Q: The target is phosphoribosylformylglycinamidine synthase subunit PurS from a Bacillota bacterium: MKFQGKIKIKLRPSILDPHAHATMKVLQTQGYSNVESLLIGKFMEVVVEAPSLEEAENLIHLLCQEVLTNPIMEDYELEVREV

The starting antibody Fv, numbered sequentially along each chain, is: VH: EVQLVESGGGLIQPGGSLRLSCAASGLTLGLNRISWVRQAPGKGLEWVSVIKLSGSTIYADSVKGRFTISRDNSKNTLYLQMNSLRAEDTAVYYCARLDIGRASWGQGTLVTVSS VL: DIQMTQSPSSLSASVGDRVTITCQASQDISKYLNWYQQKPGKAPKLLIYDATKLQTGVPSRFSGSGSGTDFTFTISSLQPEDIATYYCQQLLLFPFTFGQGTRLEIK

Predicted complex (target, then binder):
């Protein structure tokens, strides 16, 4: 069976993001002074073969932990569905 | 239902070797990550080793160079080869899936290292 | 290695008491913390995962809170069957280290 994982990846709040910081400066320079924060993340989709939804979720969590994210710097959210 | 069953424990003299087995059912070892965890009598839990999905292996410093983790996916079985055993290796050895929300533990196998 | 420090090492409480156990990580581990219950002669049992989420089949008197470095495990009303040793474990980085354990006894 095939399953799709949709993965939202964000820096942890304690990690300074230079791209988001620079973009905030541009927003402020252009007069958008009411923007209080900006978070820039990554989105990934992965398709895996597994015998069940539970096994697919476990596999994609492991891929996130081992390869797809940097666990020191990033948090992720995962949604998995059969495709 | 997930089941993990350890075997191969026993009494061994210092410097000896043992091989532990962990037979898994209800999960596929090629899609799951199973650790070895040990507990000395009357003491706390100590993480020992894991084999990652990639096949790379990680060991606690206390066992590096003496213990080797491996798996046979065709038998759905995890192994721990323990060499150069010491008295401080005396413990119940568990295999455990430690994944978030899916933790499963075997019942353990006792390894006693004494003269 | 990430060190996990549990407090207290042991405690005694009466049935019906609120019990609190704390766990402190030597560095930020986000939410990647489990709480286990272990009864004598038995394997550990998962109670709480992701610091706050109750495992299926675990009574609602058990709860967890915290993120980052400071975590709390709570039994809202102690029952006789809760006599056990409790462990925290971080699951951010290998080795997946455990706290030293908290032995809970009934007065």

A: All structures and binding effects here are computational predictions, not experimental measurements.

Q: What does heavy-chain L31S+D99S with light-chain Y32N do?

A: By the model, this candidate is about as likely to bind as the start, which remains the working design. Heavy-chain S31 loses leucine's packing on target L59 and its backbone hydrogen bond to target N58, while heavy-chain S99 bonds to N58 as aspartate did. Light-chain N32 makes no lasting contact. A new salt bridge from heavy-chain R97 to target E55 may help offset the losses.

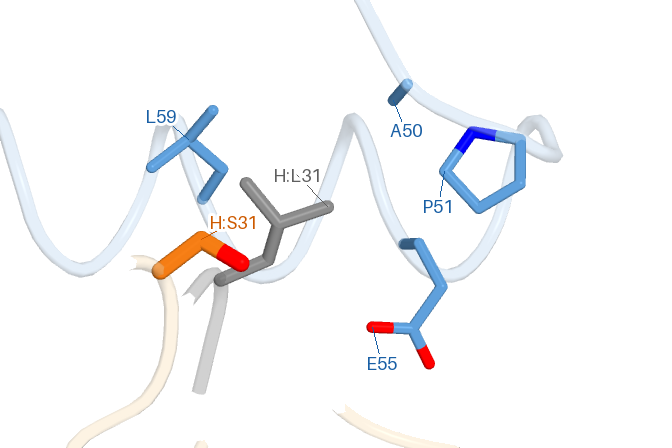
Heavy-chain L31S near target E55 and L59, with the old side chain gray, the new one orange and target residues blue. These views use one predicted model apiece and draw its polar contacts as dashes; the text follows the consensus of the predictions, so the two can differ.

Q: What about heavy-chain R33E with light-chain I29L?

A: The model makes binding far less likely. Heavy-chain R33 normally rests on target L62, hydrogen-bonds to Q65 and forms a salt bridge with E66, whereas light-chain I29 only grazes target R12. The candidate cannot be placed reliably, but glutamate would plausibly repel E66.

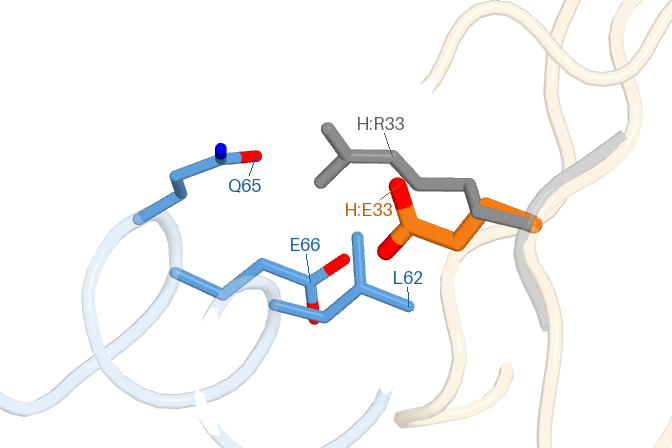
Heavy-chain R33E, overlaid on the earlier pose, beside target L62, Q65 and E66.

Q: And heavy-chain L27Y with light-chain L92Y?

A: This pair is predicted to be less likely to bind. Beforehand, heavy-chain L27 brushes target E55 and light-chain L92 packs against target P71. Tyrosine might crowd that loop, but no dependable pose shows whether it does.

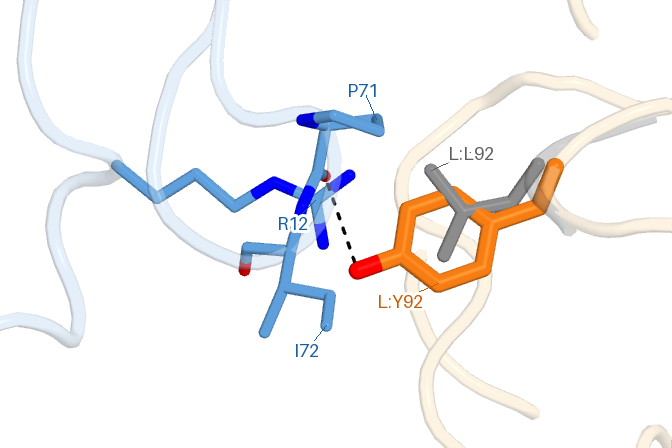
Light-chain L92Y with target R12, P71 and I72.

Q: How does heavy-chain L27F with light-chain S30H+Y32W fare?

A: It is far more likely to bind, by the model, and becomes the working design. Light-chain H30 keeps serine's hydrogen bond to target D75 and adds bonding and packing with R12. Light-chain W32 replaces a marginal contact by lying against target P71 and hydrogen-bonding to its backbone, a role suited to indole's broad ring and NH group. Heavy-chain F27 still only brushes target E55, and heavy-chain L31 and K52 lose contacts. The light-chain pair therefore seems the likelier source of the gain, though no mutation is isolated.

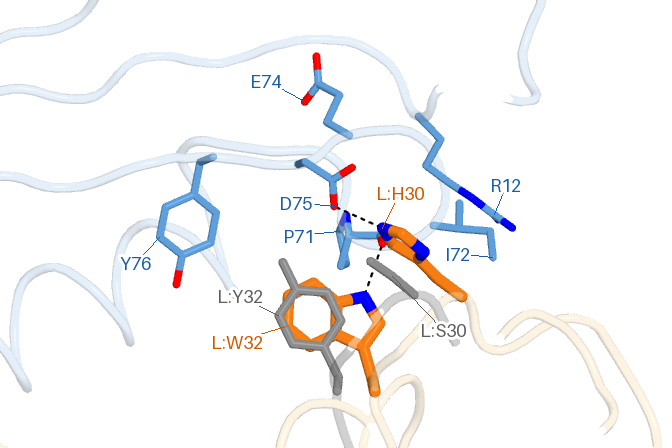
Light-chain S30H+Y32W among target R12, P71, I72 and D75.

Q: What follows from heavy-chain R33P+R102K with light-chain D28L?

A: Binding becomes much less likely in the model, with no trustworthy pose. The mutations remove the charges pairing heavy-chain R33 with target E66 and light-chain D28 with target R12, and replace heavy-chain R102, here bonded to target N58. Lost salt bridges are a plausible cause, and proline may also distort the backbone.

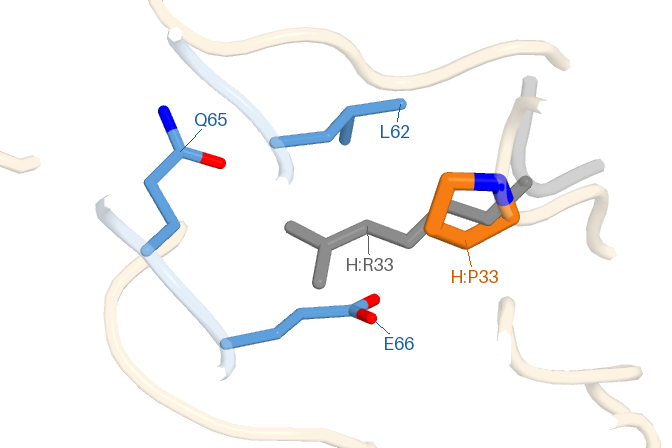
Heavy-chain R33P, superimposed on the earlier pose, with target L62, Q65 and E66.

Q: What about heavy-chain G101P with light-chain I29F?

A: The model finds it more likely to bind, so both mutations join the working design. Heavy-chain P101 packs against target H61, where glycine had no stable contact, and its ring may also stiffen CDR-H3. Light-chain F29, like isoleucine, only skims target I72. Elsewhere, light-chain H30 gains a hydrogen bond to the target E74 backbone, and heavy-chain R33 trades its bond to target Q65 for packing on E66. Either mutation could contribute.

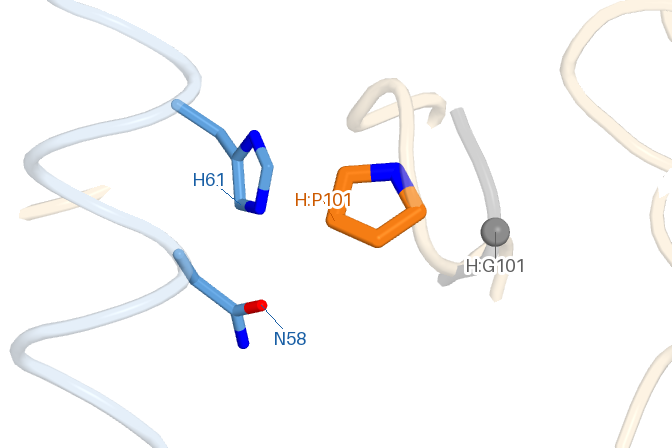
Heavy-chain G101P beside target N58 and H61.

Q: How about heavy-chain N32Q+R33K+R102T?

A: This candidate is less likely to bind, by the model. Heavy-chain K33 preserves arginine's packing and its salt bridge to target E66, and heavy-chain Q32 remains peripheral. Heavy-chain T102 hydrogen-bonds to target N58 but gives up arginine's packing and salt bridge with E54, which may be the costly change.

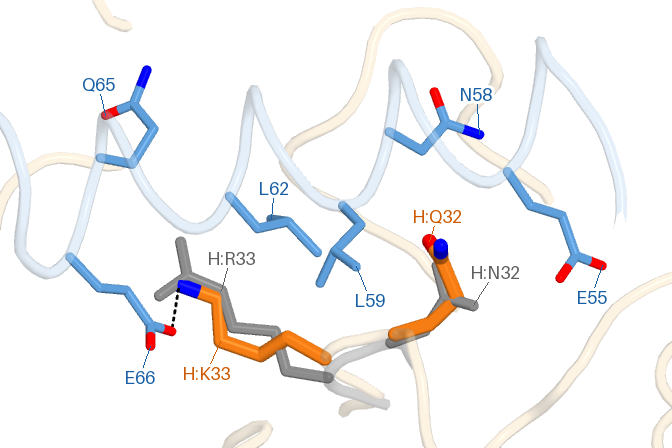
Heavy-chain N32Q+R33K near target N58, L62 and E66.

Q: And heavy-chain F27I with light-chain D28Y?

A: The predicted chance of binding falls sharply. Light-chain D28 pairs with target R12, whereas uncharged tyrosine finds no steady partner, and light-chain H30 also loses its hydrogen bond to R12. Heavy-chain position 27 stays marginal, although neighbouring T28 loses a bond to target E55. Weakening around R12 probably matters.

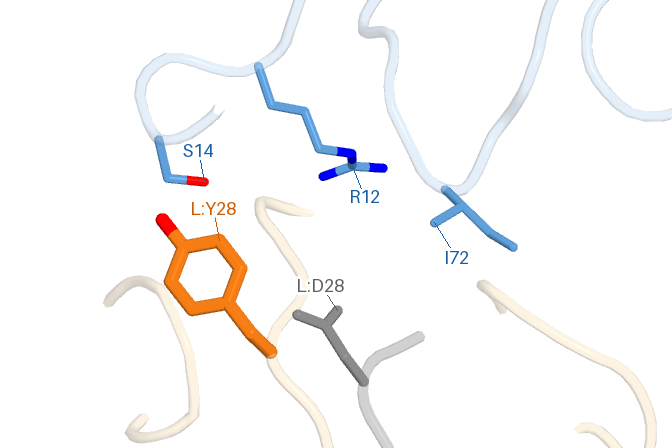
Light-chain D28Y with target R12, S14 and I72.

Q: What does heavy-chain N32F+D99G do?

A: It leaves the antibody less likely to bind in the model. Heavy-chain F32 packs against target E55 and N58, where asparagine only grazed L62, while heavy-chain G99 drops a faint contact with target N58. These contacts do not explain the decline.

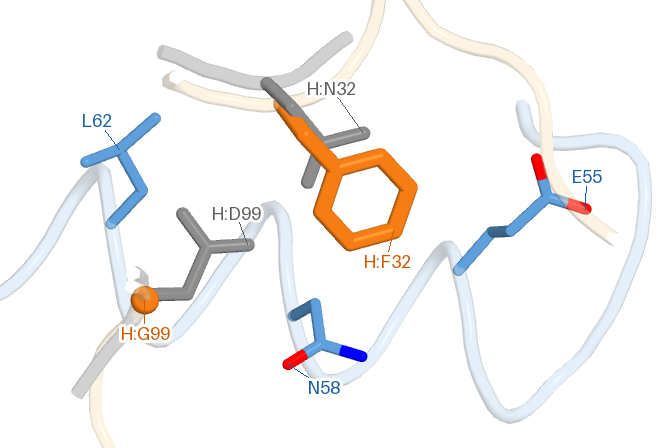
Heavy-chain N32F+D99G beside target E55, N58 and L62.

Q: What happens with heavy-chain N32S+L53Y and light-chain L92W?

A: By the model, binding is far less likely. Heavy-chain N32 and L53 originally just brush target L62, while light-chain L92 sits against target P71 and I72. The larger rings may not fit, but the candidate's placement is too uncertain to tell.

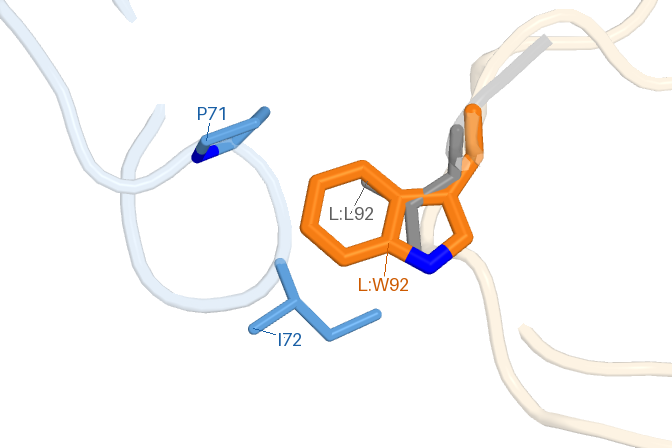
Light-chain L92W next to target P71 and I72.

Q: And light-chain H30S+W32M?

A: The model rates this far less likely to bind. Light-chain S30 still touches target R12 and bonds to D75, but lacks histidine's hydrogen bonds to R12 and the E74 backbone. Light-chain M32 keeps packing on target Q65 but loses P71, and its side chain cannot donate tryptophan's hydrogen bond. The salt bridge from light-chain K31 to target D75 goes too. With only these positions changed, the result supports their joint importance.

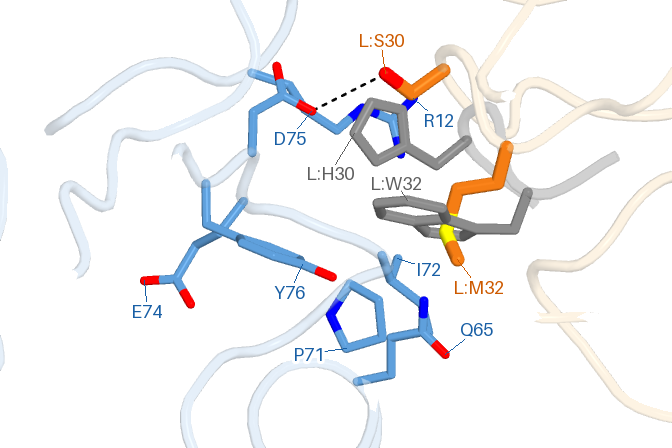
Light-chain H30S+W32M among target R12, Q65, P71, E74 and D75.

Q: How does heavy-chain T28R+D99W fare?

A: It comes out less likely to bind in the prediction. Heavy-chain R28 retains the backbone hydrogen bond to target E55 but loses the one from threonine's hydroxyl. Heavy-chain W99 packs on target Q65 instead of skimming N58. The missing hydroxyl or the added bulk could be responsible.

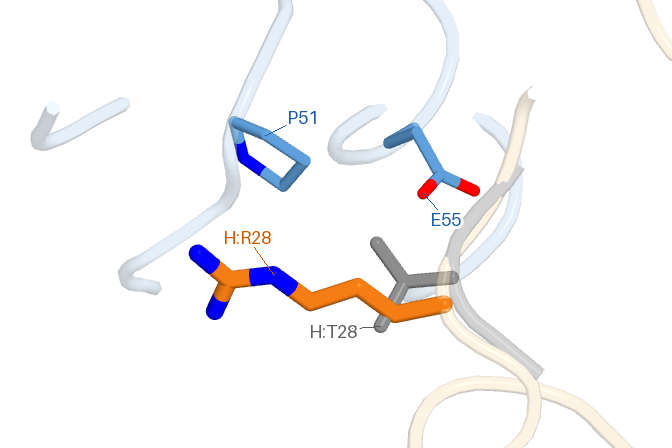
Heavy-chain T28R near target P51 and E55.

Q: What about heavy-chain T28I+L31I+R33I?

A: Modelled binding is much less likely. Heavy-chain I28 and the previously marginal position 31 pack on target P51 and A50, respectively, and heavy-chain I33 still meets target L62. However, threonine's hydrogen bonds to target E55 and arginine's salt bridge to E66 disappear, suggesting that hydrophobic contact is a poor substitute along this acidic helix.

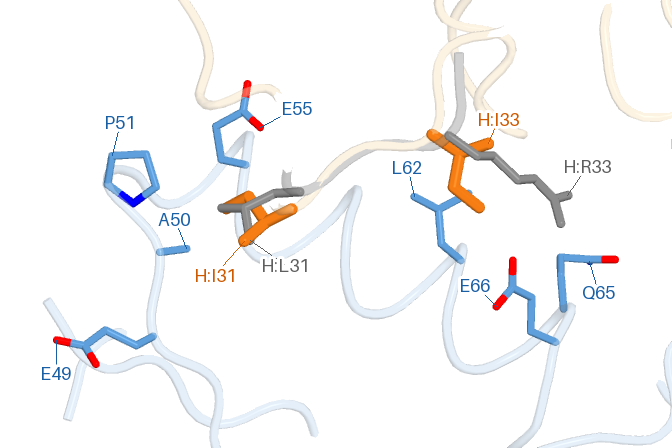
Heavy-chain L31I+R33I with target A50, P51, L62 and E66.

Q: And heavy-chain F27Y+T28V+R97G?

A: This combination is far less likely to bind, by the model. Heavy-chain V28 resembles threonine in shape but, lacking a hydroxyl, keeps only the backbone bond to target E55. Heavy-chain Y27 stays peripheral, and G97 loses arginine's slight contact with target N58. These modest changes may not explain the whole drop; glycine could also loosen the base of CDR-H3.

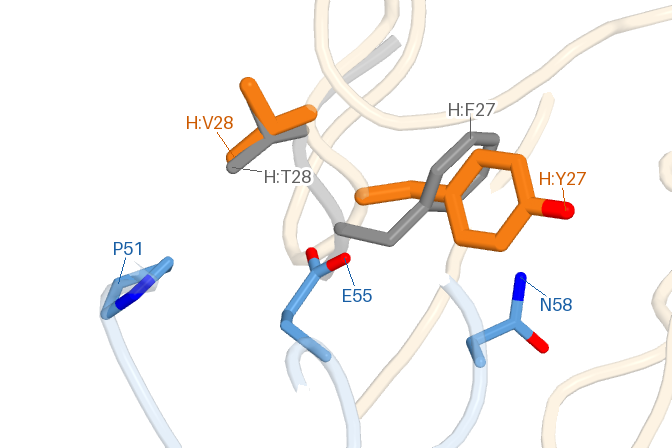
Heavy-chain F27Y+T28V beside target P51, E55 and N58.

Q: What does heavy-chain F27Y+I100T+P101S do?

A: It makes binding less likely, according to the model. Heavy-chain Y27 now packs against target E55, but heavy-chain T100 and S101 lose the packing on target Q65 and H61, respectively. Small polar side chains seem to cover this part of the helix less well than isoleucine and proline.

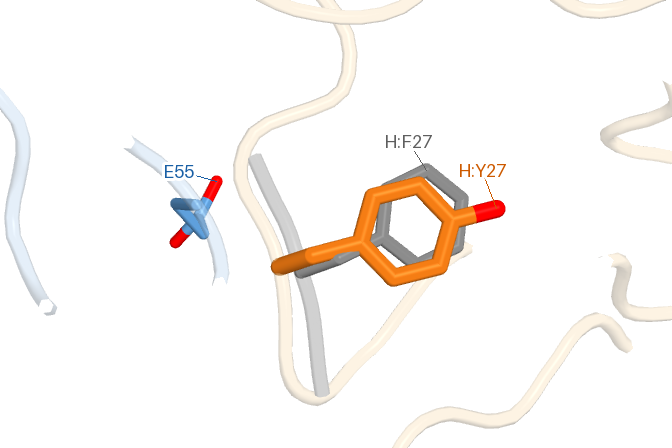
Heavy-chain F27Y next to target E55.

Q: How about heavy-chain T28I+N32P+L53N?

A: The model judges it much less likely to bind. Heavy-chain I28 merely grazes target E55, to which threonine was hydrogen-bonded. Heavy-chain P32 and N53 lose their predecessors' light contacts around target L62. The E55 loss is again a plausible cause, though proline may also disturb CDR-H1.

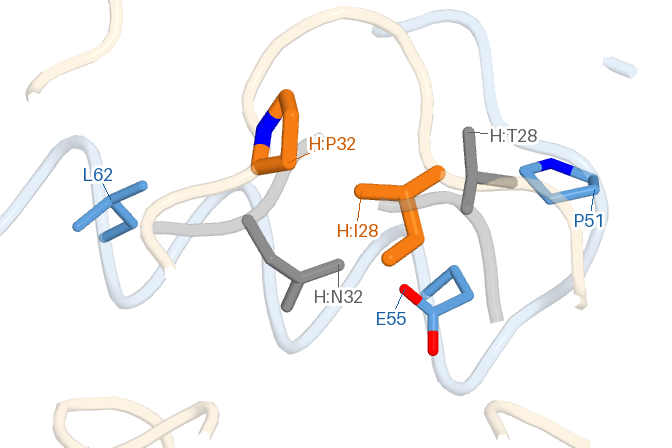
Heavy-chain T28I+N32P with target P51, E55 and L62.

Q: And heavy-chain K52T with light-chain F29S+W32R?

A: Binding is predicted to be far less likely. Light-chain R32 hydrogen-bonds to target Q65 but abandons tryptophan's hold on P71, while light-chain H30 and K31 lose their bonds to the target's E74–D75 stretch. Light-chain S29 loses a faint touch on target I72, and heavy-chain position 52 stays marginal. The spreading losses suggest that CDR-L1 works as a unit.

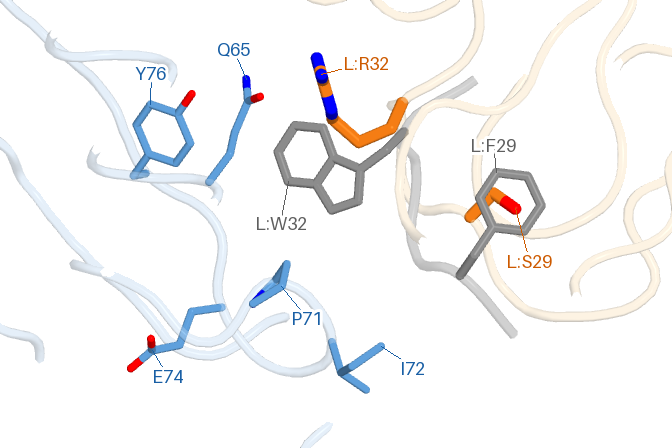
Light-chain F29S+W32R near target Q65, P71, I72 and E74.

Q: What happens with heavy-chain N32P+R33L?

A: It is far less likely to bind in the model, and no reliable pose emerges. Heavy-chain N32 has little contact to lose, but leucine cannot reproduce the salt bridge from heavy-chain R33 to target E66. Lost charge and backbone strain from proline are both possible causes.

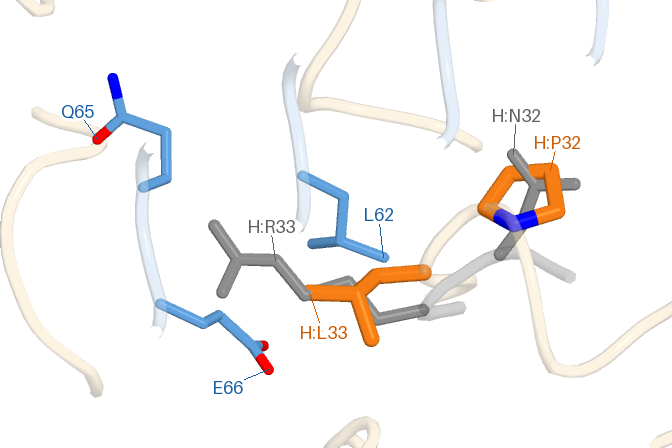
Heavy-chain N32P+R33L, overlaid on the earlier pose, beside target L62, Q65 and E66.

Q: Which design comes out best overall?

A: The working design carrying heavy-chain L27F+G101P and light-chain I29F+S30H+Y32W does. By the model it is far more likely to bind than the start, with moderate confidence in its interface. Its sequence is: VH: EVQLVESGGGLIQPGGSLRLSCAASGFTLGLNRISWVRQAPGKGLEWVSVIKLSGSTIYADSVKGRFTISRDNSKNTLYLQMNSLRAEDTAVYYCARLDIPRASWGQGTLVTVSS VL: DIQMTQSPSSLSASVGDRVTITCQASQDFHKWLNWYQQKPGKAPKLLIYDATKLQTGVPSRFSGSGSGTDFTFTISSLQPEDIATYYCQQLLLFPFTFGQGTRLEIK

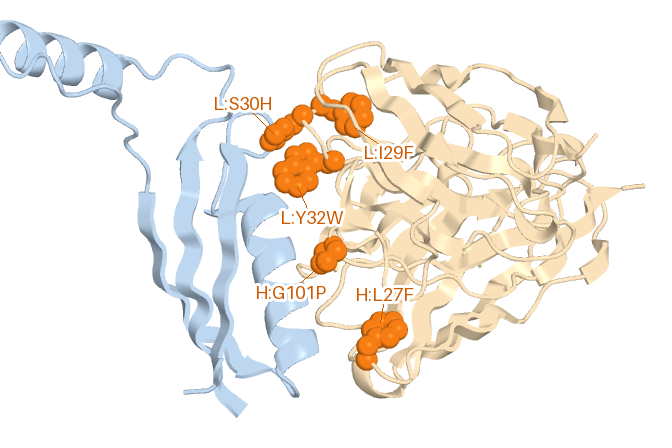
The whole final complex, with the target pale blue, the binder pale orange and side chains that differ from the start as orange spheres.

Q: What does this target want from a binder?

A: Along the target's acidic helix, the predictions favor a hydroxyl at heavy-chain 28 for E55, and positive charges at heavy-chain 33 and 102 for E66 and E54. They also favor nonpolar heavy-chain I100 and P101 against target Q65 and H61.

On the light chain, they favor acidic D28 for target R12, a hydrogen-bonding histidine at 30 for target R12, E74 and D75, and basic K31 for target D75. Light-chain W32 supplies a ring and a hydrogen-bond donor for target P71, while aliphatic light-chain L92 covers target P71 and I72.

The predictions argue against replacing these charged or hydroxyl-bearing residues with hydrophobic ones, removing the light-chain tryptophan at 32, putting proline at heavy-chain 32 or 33, or placing large aromatics at light-chain 92. Because every candidate combines mutations, each single-position preference remains an inference.